Nanobody swaps against a glycoside hydrolase family 95-like protein

The site posed a problem of mixed chemistry. Its strands and loops set acidic, basic and amide side chains beside leucines and valines, so a binder had to cover greasy surface without leaving nearby polar groups buried and unpaired. The target was a glycoside hydrolase family 95-like protein from Bacteroidota, possibly a single domain of it, and the binder was a 118-residue nanobody.

Target sequence: MLLQSNGKDAVIRFLPALPSAEQWSKGKVTGMRARNGFTVDFEWDRGTLKKAQLKAGIDGICQLVLPLGMIILDENGKHLEIQYINNGVVKFNTFKGKLYQLVSRV

Starting nanobody: QVQLVESGGGLVRPGGSLRLSCAASGSIVSDNIMGWYRQAPGKQRELVARILLVGGTVYADSVKGRFTISRDNAKNAVYLQMNSLKPEDTAVYYCNAKDVLRGGVDYWGQGTQVTVSS

This is the structural model for those sequences.
């Protein structure tokens, strides 16, 4: 399983069960659906999330586990107002048709 | 030093096509949000197209379906394919790179003129 969103509050989790085999250490997926109307594209390398993009299909709230060392940006490259919950989970508002990016901090 | 150099502008008749290229110094295309903006005389610079880090694209409503932005990370270049050109597309076109990992610093090219006229 490369993407999970079926838990409490529909929290999006990246790579919850990535196979450890070497042929799975790097990859890219597009068009994966998450609960609450999100379409998710993402890349990973060396078994960890490298970057991700979410498209909101409805107005609402996104909750996701933000991997250590990553930030969240809107489609203009600007930082979002995010709320830190616990255990790495963040929460932010989303608007239908807009794109949101997870990228590594330098 | 970051440099962006546009090329491919010119004079074209309405309904024609042009392909703009943006060559970047260094390996910045893969790590930046890349975009094309345009500015007509007496008007503010406006977004034309943007390509995000994972490849998502954003277009101005006035160019949707006619223009396509693309990126070639190996060549460190960004392109704008412009089809079905209209006189209203006449402007100086600028390549932009936004370094979101370094505080959102914007880098701009010098621009290339596109003129759509009979």
């Amino acid at each position: 399983m490369l993407l999970q969103s079926n838990g409490k509050d529909a929290v999006i989790r990246f790579l919850p069960a990535l196979p450890s085999a070497e042929q799975w250490s790097k990859g890219k997926v597009t068009g994966m659906r998450a609960r609450n109307g999100f379409t998710v594209d993402f890349e990973w390398d060396r078994g960890t999330l490298k970057k991700a993009q979410l498209k909101a299909g409805i107005d609402g709230i996104c909750q996701l586990v933000l991997p250590l060392g990553m930030i969240i940006l809107d489609e203009n490259g600007k930082h979002l107002e995010i709320q830190y919950i616990n255990n790495g989970v963040v929460k932010f508002n989303t608007f239908k048709g807009k794109l949101y990016q997870l990228v590594s901090r330098v | 030093q970051v440099q962006l150099v546009e090329s491919g502008g010119g004079l074209v008749r309405p309904g024609g096509s042009l392909r703009l290229s943006c060559a970047a110094s260094g390996s910045i295309v893969s790590d930046n949000i890349m975009g094309w903006y345009r500015q007509a005389p007496g008007k503010q610079r406006e977004l034309v197209a943007r390509i995000l880090l994972v490849g998502g694209t954003v277009y101005a409503d006035s160019v949707k379906g006619r223009f396509t932005i693309s990126r070639d990370n190996a060549k460190n270049a960004v392109y704008l394919q412009m089809n079905s050109l209209k006189p209203e597309d006449t402007a100086v076109y600028y390549c932009n790179a936004k370094d979101v990992l370094r505080g959102g610093v914007d880098y701009w090219g010098q621009g290339t003129q596109v003129t759509v006229s009979s």

All structures and binding effects described here were computed, and none was measured. Residues are numbered sequentially along each chain, without an antibody numbering scheme.

In the starting model, the binder's CDR2 loop lay against the strand residues around target Lys51, Gln53 and Gln101 and reached the loop holding target Glu75 and Asn76. CDR3 met target Leu73, Gly77, Val103 and Val106. Each step made swaps in the best nanobody so far, the working design, and was compared with it.

Step 1. Leu53→Glu and Gly56→Trp, both in CDR2, made predicted binding much weaker. Leu53 had rested against target Val103 while its backbone hydrogen-bonded to target Lys51 and Gln101, and the backbone of Gly56 had bonded to target Gln53. The variant had no reliable pose. A charge beside valine or an indole in place of glycine could each have disturbed this close approach.

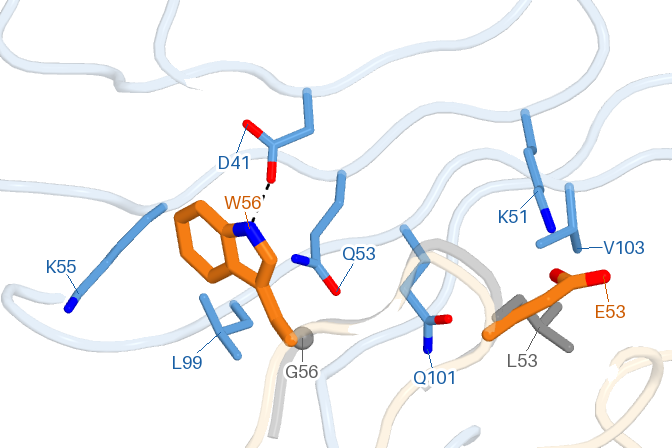
Leu53→Glu and Gly56→Trp near target Lys51, Gln53, Gln101 and Val103, with old side chains gray, new ones orange and target residues blue. These views use one predicted model apiece and draw its polar contacts as dashes; only those that persist from model to model count as bonds in the text.

Step 2. With Ile33→Thr in CDR1, Arg50→Tyr in CDR2 and Val100→Leu in CDR3, the nanobody was predicted to bind far worse. Ile33 had only grazed the target, but Arg50 had hydrogen-bonded to target Asn76 and the backbone of Glu75, and Val100 had sat against target Leu73 and Gly77. Larger or stiffer side chains may have crowded that loop, though no dependable complex emerged to show it.

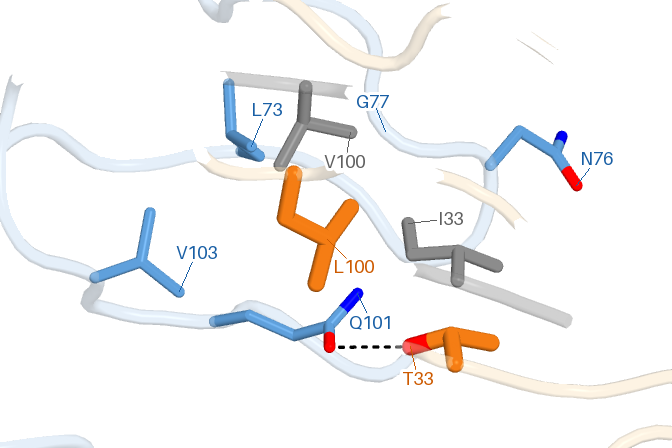
Ile33→Thr and Val100→Leu beside target Leu73, Asn76 and Gly77.

Step 3. Ile33→Glu with Leu101→Arg weakened the modelled interaction sharply. Both put charges where hydrocarbon had been: binder Ile33 at the edge of target Asn76, Gly77 and Gln101, and binder Leu101 against target Val103 and Val106. The placement became uncertain, perhaps because a charge shed water without finding a partner.

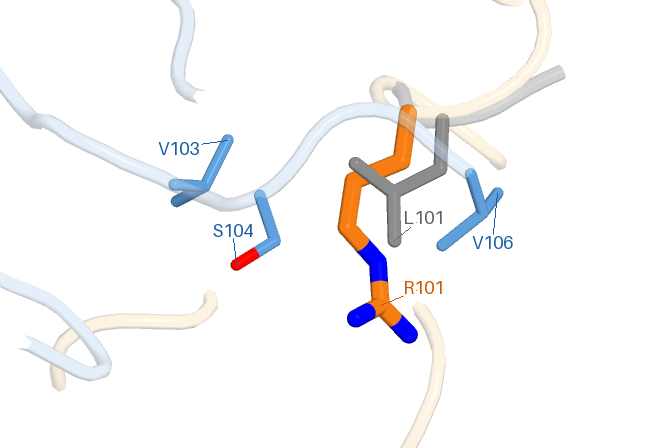
Leu101→Arg near target Val103, Ser104 and Val106.

Step 4. The variant carrying Leu53→Tyr and Leu101→Val was predicted to bind much more weakly. Both leucines had touched target Val103, and now one became a broad ring and the other a shorter, branched stub. With no settled pose, either change of shape could have been responsible.

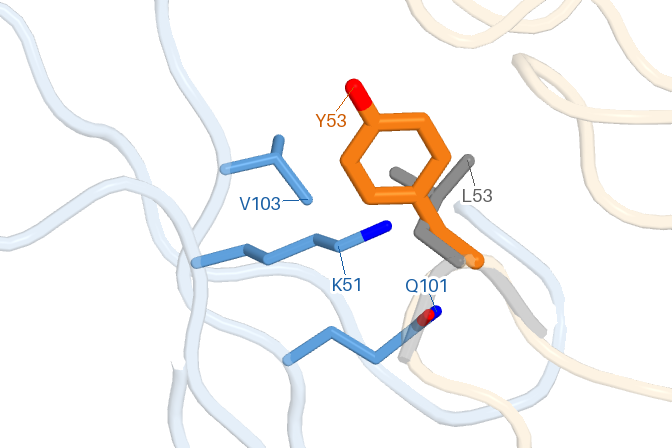
Leu53→Tyr among target Lys51, Gln101 and Val103.

Step 5. Leu53→Glu, this time with Gly55→Leu, again left predicted binding far weaker. Binder Gly55 had merely brushed target Gln53, but glycine can adopt backbone angles that strain other residues. Losing that freedom, or the greasy contact of Leu53 with target Val103, may explain why the model could not place the nanobody.

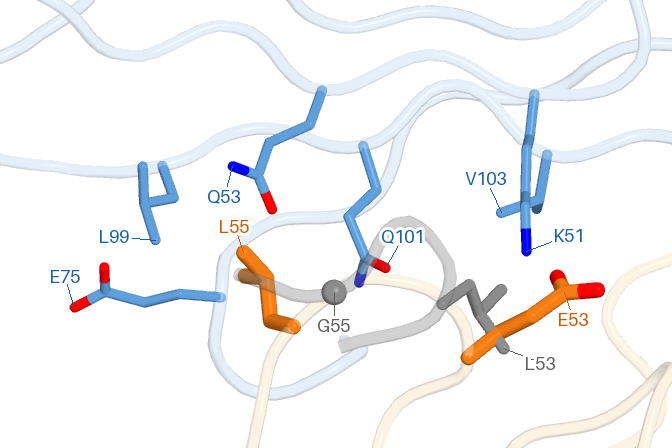
Leu53→Glu and Gly55→Leu near target Lys51, Gln53 and Val103.

Step 6. Ile33→Gln together with Val54→Thr made the modelled interaction stronger. Binder Gln33 hydrogen-bonded to the backbone of target Asn76, which isoleucine's side chain could not do. Val54 had touched target Asp41, Lys51, Ala52 and Gln53, whereas Thr54 lay against Ala52, Gln53 and Gln101 and hydrogen-bonded to Gln53. In CDR3, Arg102 gained contact with target Val106, while Leu101 left target Val103. Neutral polar groups seemed to suit these surroundings, though the credit could not be divided. This became the working design.

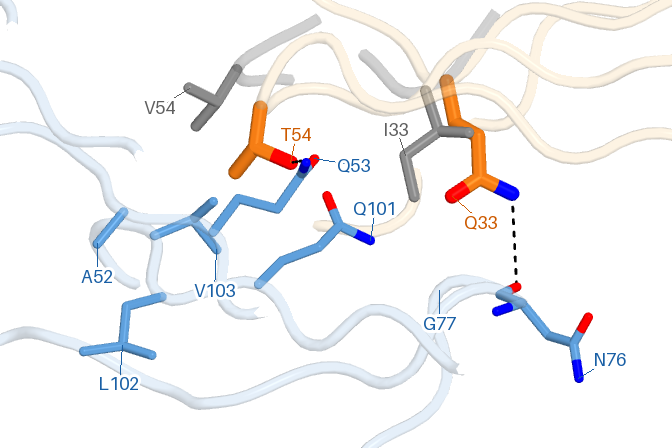
Ile33→Gln and Val54→Thr with target Ala52, Gln53, Asn76 and Gln101.

Step 7. After Thr54→Asp and Leu101→Glu, the nanobody was predicted to bind far worse. Carboxylates replaced both the threonine bonded to target Gln53 and the leucine touching target Val106, and no trustworthy pose remained. Repulsion between binder Asp54 and nearby target Asp41 was one plausible cause, and a charge against valine was another.

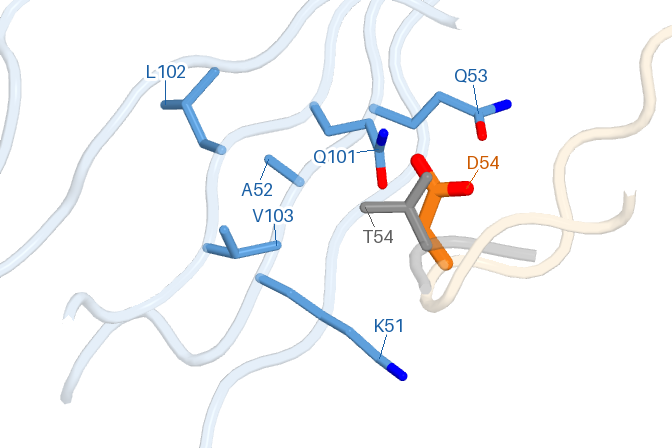
Thr54→Asp, laid onto the earlier design's pose, near target Lys51, Ala52 and Gln53.

Step 8. Leu53→Tyr paired with Gly56→Ser gave much weaker predicted binding. The pose was again unresolved. Tyrosine may have fitted poorly where leucine met target Val103, and even serine's small side chain might have shifted the backbone that bonded to target Gln53.

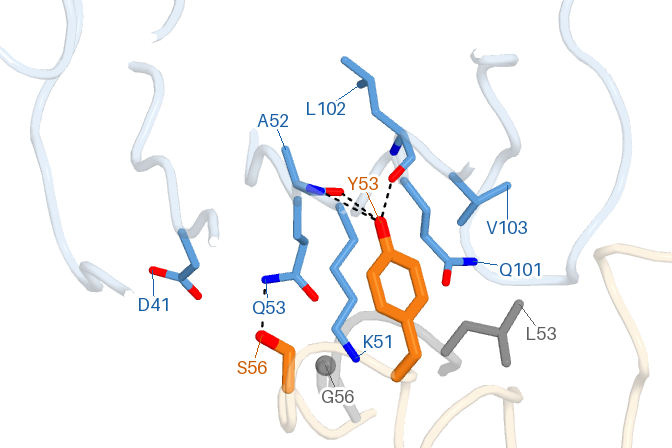
Leu53→Tyr and Gly56→Ser near target Lys51, Gln53 and Val103.

Step 9. The modelled interaction became far weaker with Leu53→Ser and Val58→Arg. Serine offered little hydrocarbon to target Val103. Binder Val58 had leaned on target Glu75, so arginine might in principle have formed a salt bridge there, but the model yielded no credible arrangement for the pair.

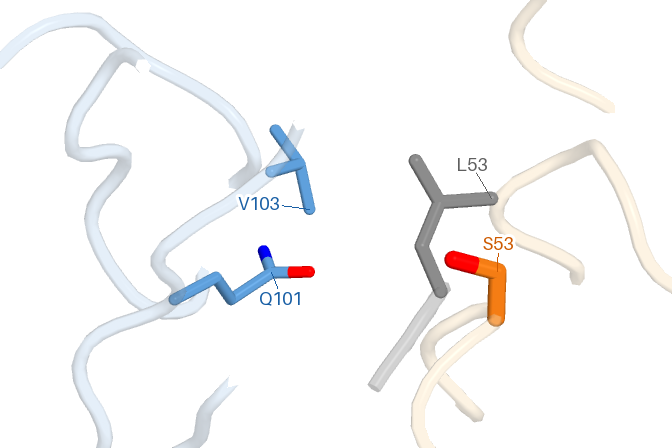
Leu53→Ser, laid onto the earlier design's pose, beside target Gln101 and Val103.

Step 10. Leu52→Ser and Gly55→Leu produced a nanobody predicted to bind much more weakly. Binder Leu52 had nestled among target Glu75, Leu99 and Gln101, and serine would probably have left a gap there. No firm pose was found, and the leucine replacing Gly55 may also have strained CDR2.

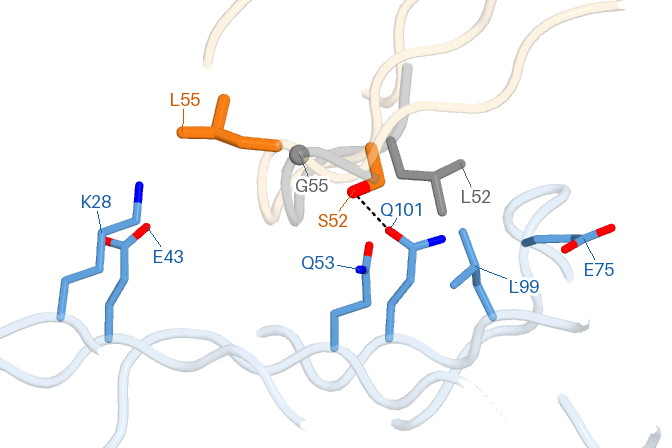
Leu52→Ser and Gly55→Leu near target Gln53, Glu75, Leu99 and Gln101.

Step 11. Thr54→Val, a reversion, combined with Leu101→Ile to make predicted binding weaker. Val54 touched target Lys51, Ala52, Gln53 and Gln101 but lacked the hydroxyl that had bonded to Gln53. Binder Ile101 met target Val103 and Arg105 in place of Val106. Either the missing hydrogen bond or the shifted CDR3 contact could account for the decline, and the step 6 design stayed.

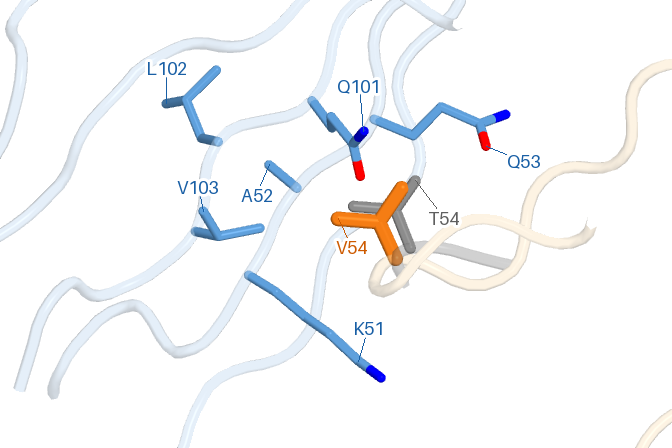
Thr54→Val against target Lys51, Ala52, Gln53 and Gln101.

Step 12. With Thr54→Leu, Leu101→Ala and Val105→Ile, the nanobody was predicted to bind more tightly. Leu54 gave up the hydrogen bond to target Gln53 but spread across target Asp41, Glu43, Lys51, Ala52 and Gln53, presumably using the carbon portions of those side chains. Binder Ala101 formed a backbone-to-backbone hydrogen bond with target Val106, perhaps because its small size allowed a closer approach. Binder position 105 had no lasting target contact before or after.

Elsewhere, Gln33 bonded to target Gln101, Arg50 settled against target Asn76, and Val100 reached target Val103. Leu53 lost its backbone bonds and its contact with target Val103, and now rested against target Lys51. All three swaps were carried into the working design, with no way to single one out.

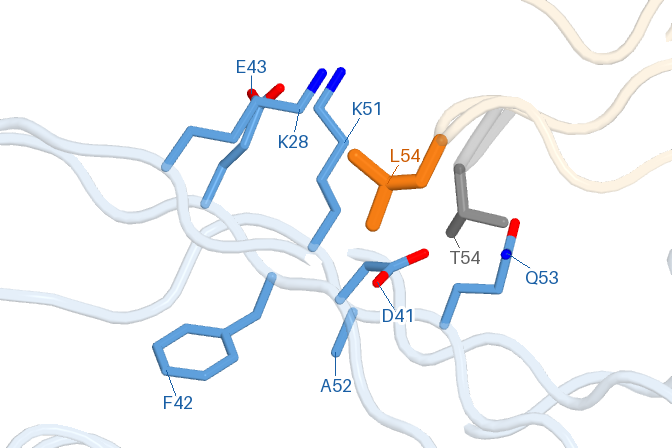
Thr54→Leu over target Asp41, Glu43, Lys51, Ala52 and Gln53.

Step 13. Leu54→Trp and Gly55→Phe left the modelled interaction much weaker. Adjacent aromatic rings replaced the leucine spanning target Asp41, Glu43 and Lys51 and the glycine skimming target Gln53. The binder no longer had a well-defined position, which suggested too much bulk or a distorted CDR2 turn.

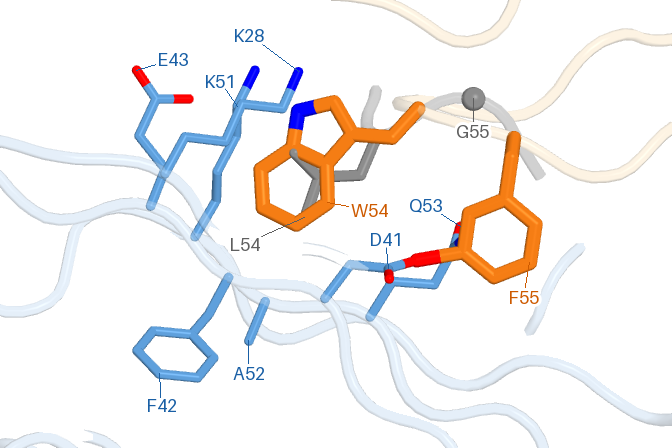
Leu54→Trp and Gly55→Phe near target Asp41, Glu43, Lys51 and Gln53.

Step 14. Arg50→His, Gly55→Arg and Gly56→Ala, all in CDR2, gave a variant predicted to bind far worse. Histidine was unlikely to reproduce arginine's bonds to target Glu75 and Asn76, and both glycines near target Gln53 acquired side chains. Without a convincing pose, these effects could not be separated.

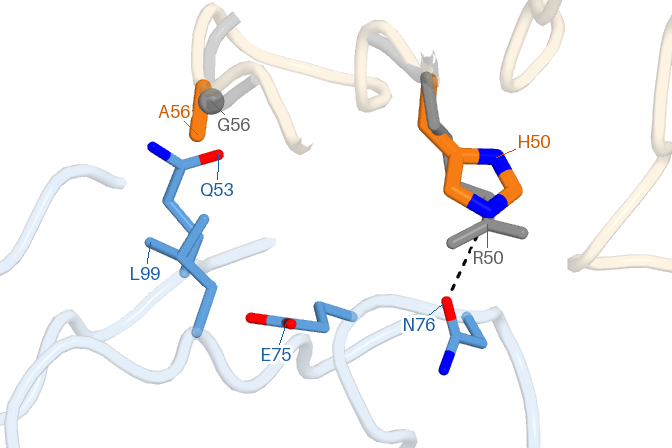
Arg50→His and Gly56→Ala near target Gln53, Glu75 and Asn76.

Step 15. Predicted binding was much weaker for Leu53→Tyr with Lys98→Thr. Leu53 had been lying against target Lys51, while Lys98 in CDR3 had only fleeting contact with target Asn76 and Gly77. The complex could not be modelled reliably. Tyrosine's recurrence in such outcomes cast suspicion on it, although it was never tested alone.

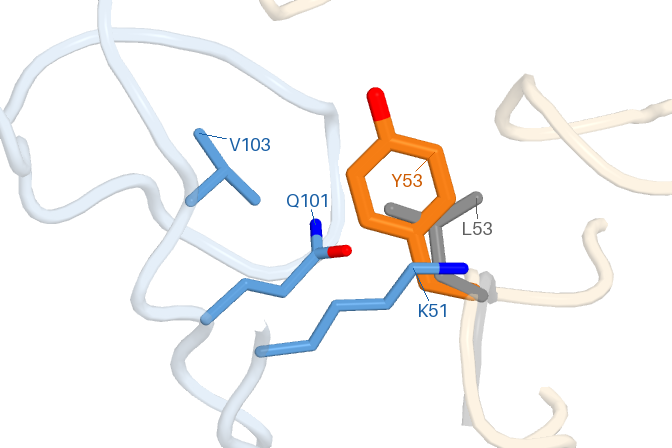
Leu53→Tyr beside target Lys51, Gln101 and Val103.

Step 16. Leu52→Phe, Gly56→Val and Ala101→Val made the modelled interaction far weaker. Each added bulk at an existing contact: Leu52 against target Glu75, Leu99 and Gln101, Gly56 at its bond to target Gln53, and Ala101 at its bond to target Val106. Crowding was a reasonable guess, but there was no secure pose to check.

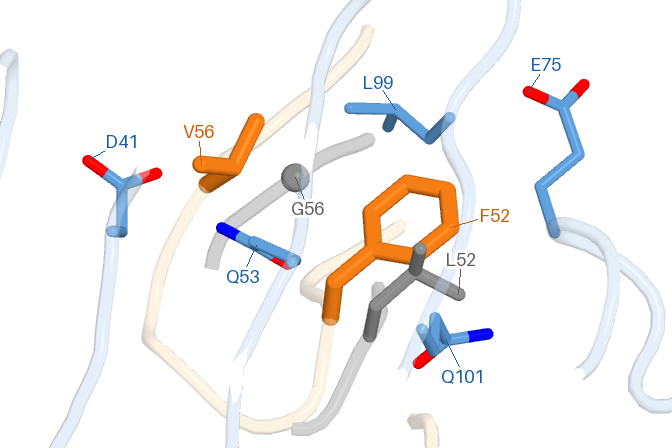
Leu52→Phe and Gly56→Val near target Gln53, Glu75, Leu99 and Gln101.

Step 17. The combination of Leu53→Phe and Val58→Ile was predicted to bind much worse. Both swaps kept hydrophobic character, at target Lys51 and Glu75 respectively, yet the binder's placement was lost. Greasiness alone apparently was not enough, and shape probably mattered at one or both positions.

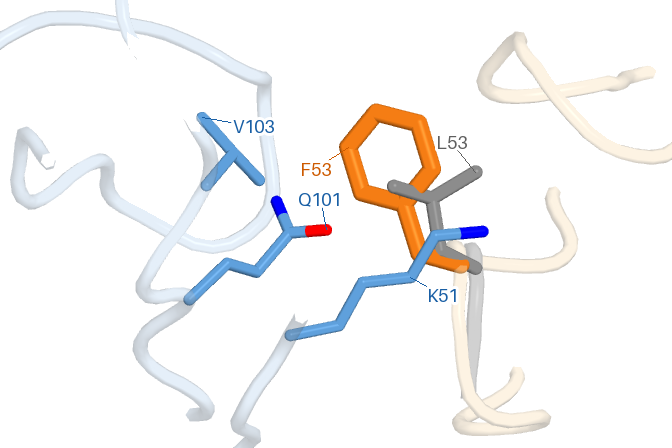
Leu53→Phe near target Lys51, Gln101 and Val103.

Step 18. Val58→Lys and Ala101→Arg led to far weaker predicted binding. Lysine might have paired with target Glu75, where valine had rested, but no believable complex formed. Arginine may have obstructed the backbone bond to target Val106 or been repelled by target Arg105.

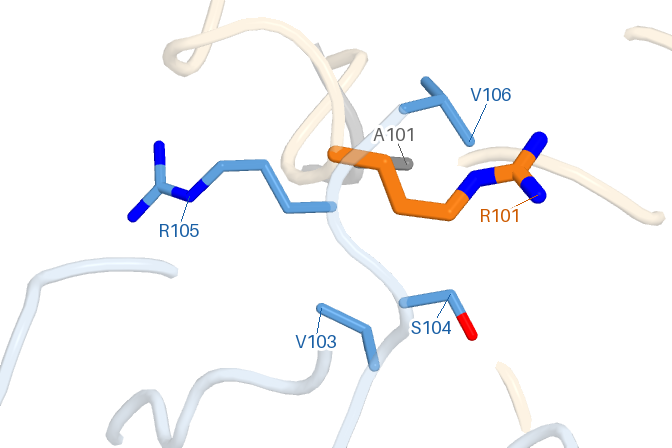
Ala101→Arg beside target Val103, Arg105 and Val106.

Step 19. With Asn32→Leu in CDR1 and Arg50→Gly in CDR2, the nanobody was predicted to bind better. Binder position 32 made no sustained target contact in either form, and Gly50 gave up arginine's bonds to target Asn76 and the Glu75 backbone. However, binder Gln33 now bonded to that same backbone, and binder Asp31 formed a salt bridge with target Lys51. Removing arginine may have made room for CDR1, which the rings of tyrosine and histidine would not have done. Leu32 could equally have reshaped that loop. Both swaps were kept.

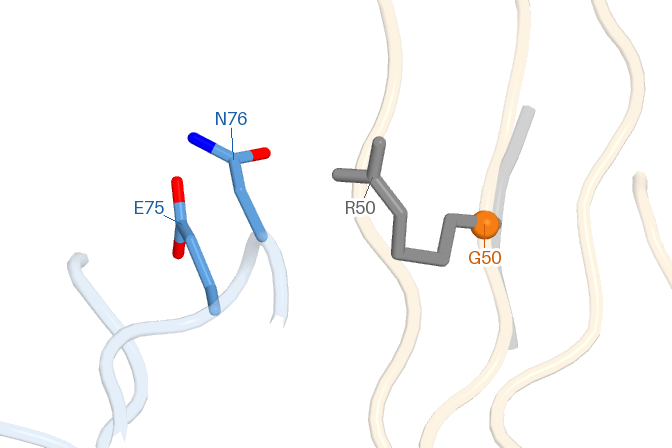
Arg50→Gly next to target Glu75 and Asn76.

The step 19 design was the best overall, with a confidently modelled interface and much stronger predicted binding than the start. It carried Asn32→Leu, Ile33→Gln, Arg50→Gly, Val54→Leu, Leu101→Ala and Val105→Ile.

Final nanobody: QVQLVESGGGLVRPGGSLRLSCAASGSIVSDLQMGWYRQAPGKQRELVAGILLLGGTVYADSVKGRFTISRDNAKNAVYLQMNSLKPEDTAVYYCNAKDVARGGIDYWGQGTQVTVSS

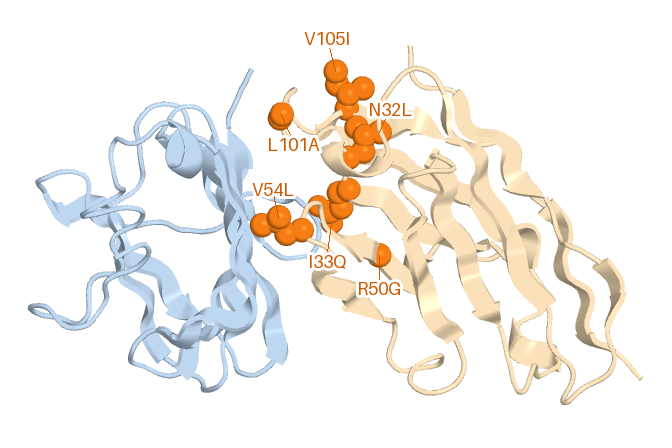
The whole final complex, with the target pale blue, the binder pale orange and side chains that differ from the start as orange spheres.

For this target, the predictions favored an aliphatic CDR2 flanked by well-placed polar contacts. Binder Leu52 lay against target Glu75, Leu99 and Gln101, Leu53 against target Lys51, Leu54 across the strand surface from target Asp41 to Gln53, and Val58 against target Glu75. Glycines stayed at binder positions 55 and 56, the latter bonding through its backbone to target Gln53.

In CDR1, the favored arrangement had an acid at 31 for target Lys51 and a neutral amide at 33 for target Gln101 and the Glu75 backbone. With that amide present, Arg50 was dispensable. In CDR3, Val100 covered target Leu73 and Val103, while a small residue at 101 and the neighboring Arg102 engaged target Val106.

Because swaps always came in groups, the warnings applied to combinations and could not be pinned on single residues. The predictions disfavored designs that replaced Leu52, Leu53 or Val58, added side chains at binder positions 55 or 56, put aromatic rings into CDR2, or introduced a charge at binder positions 33, 54 or 101.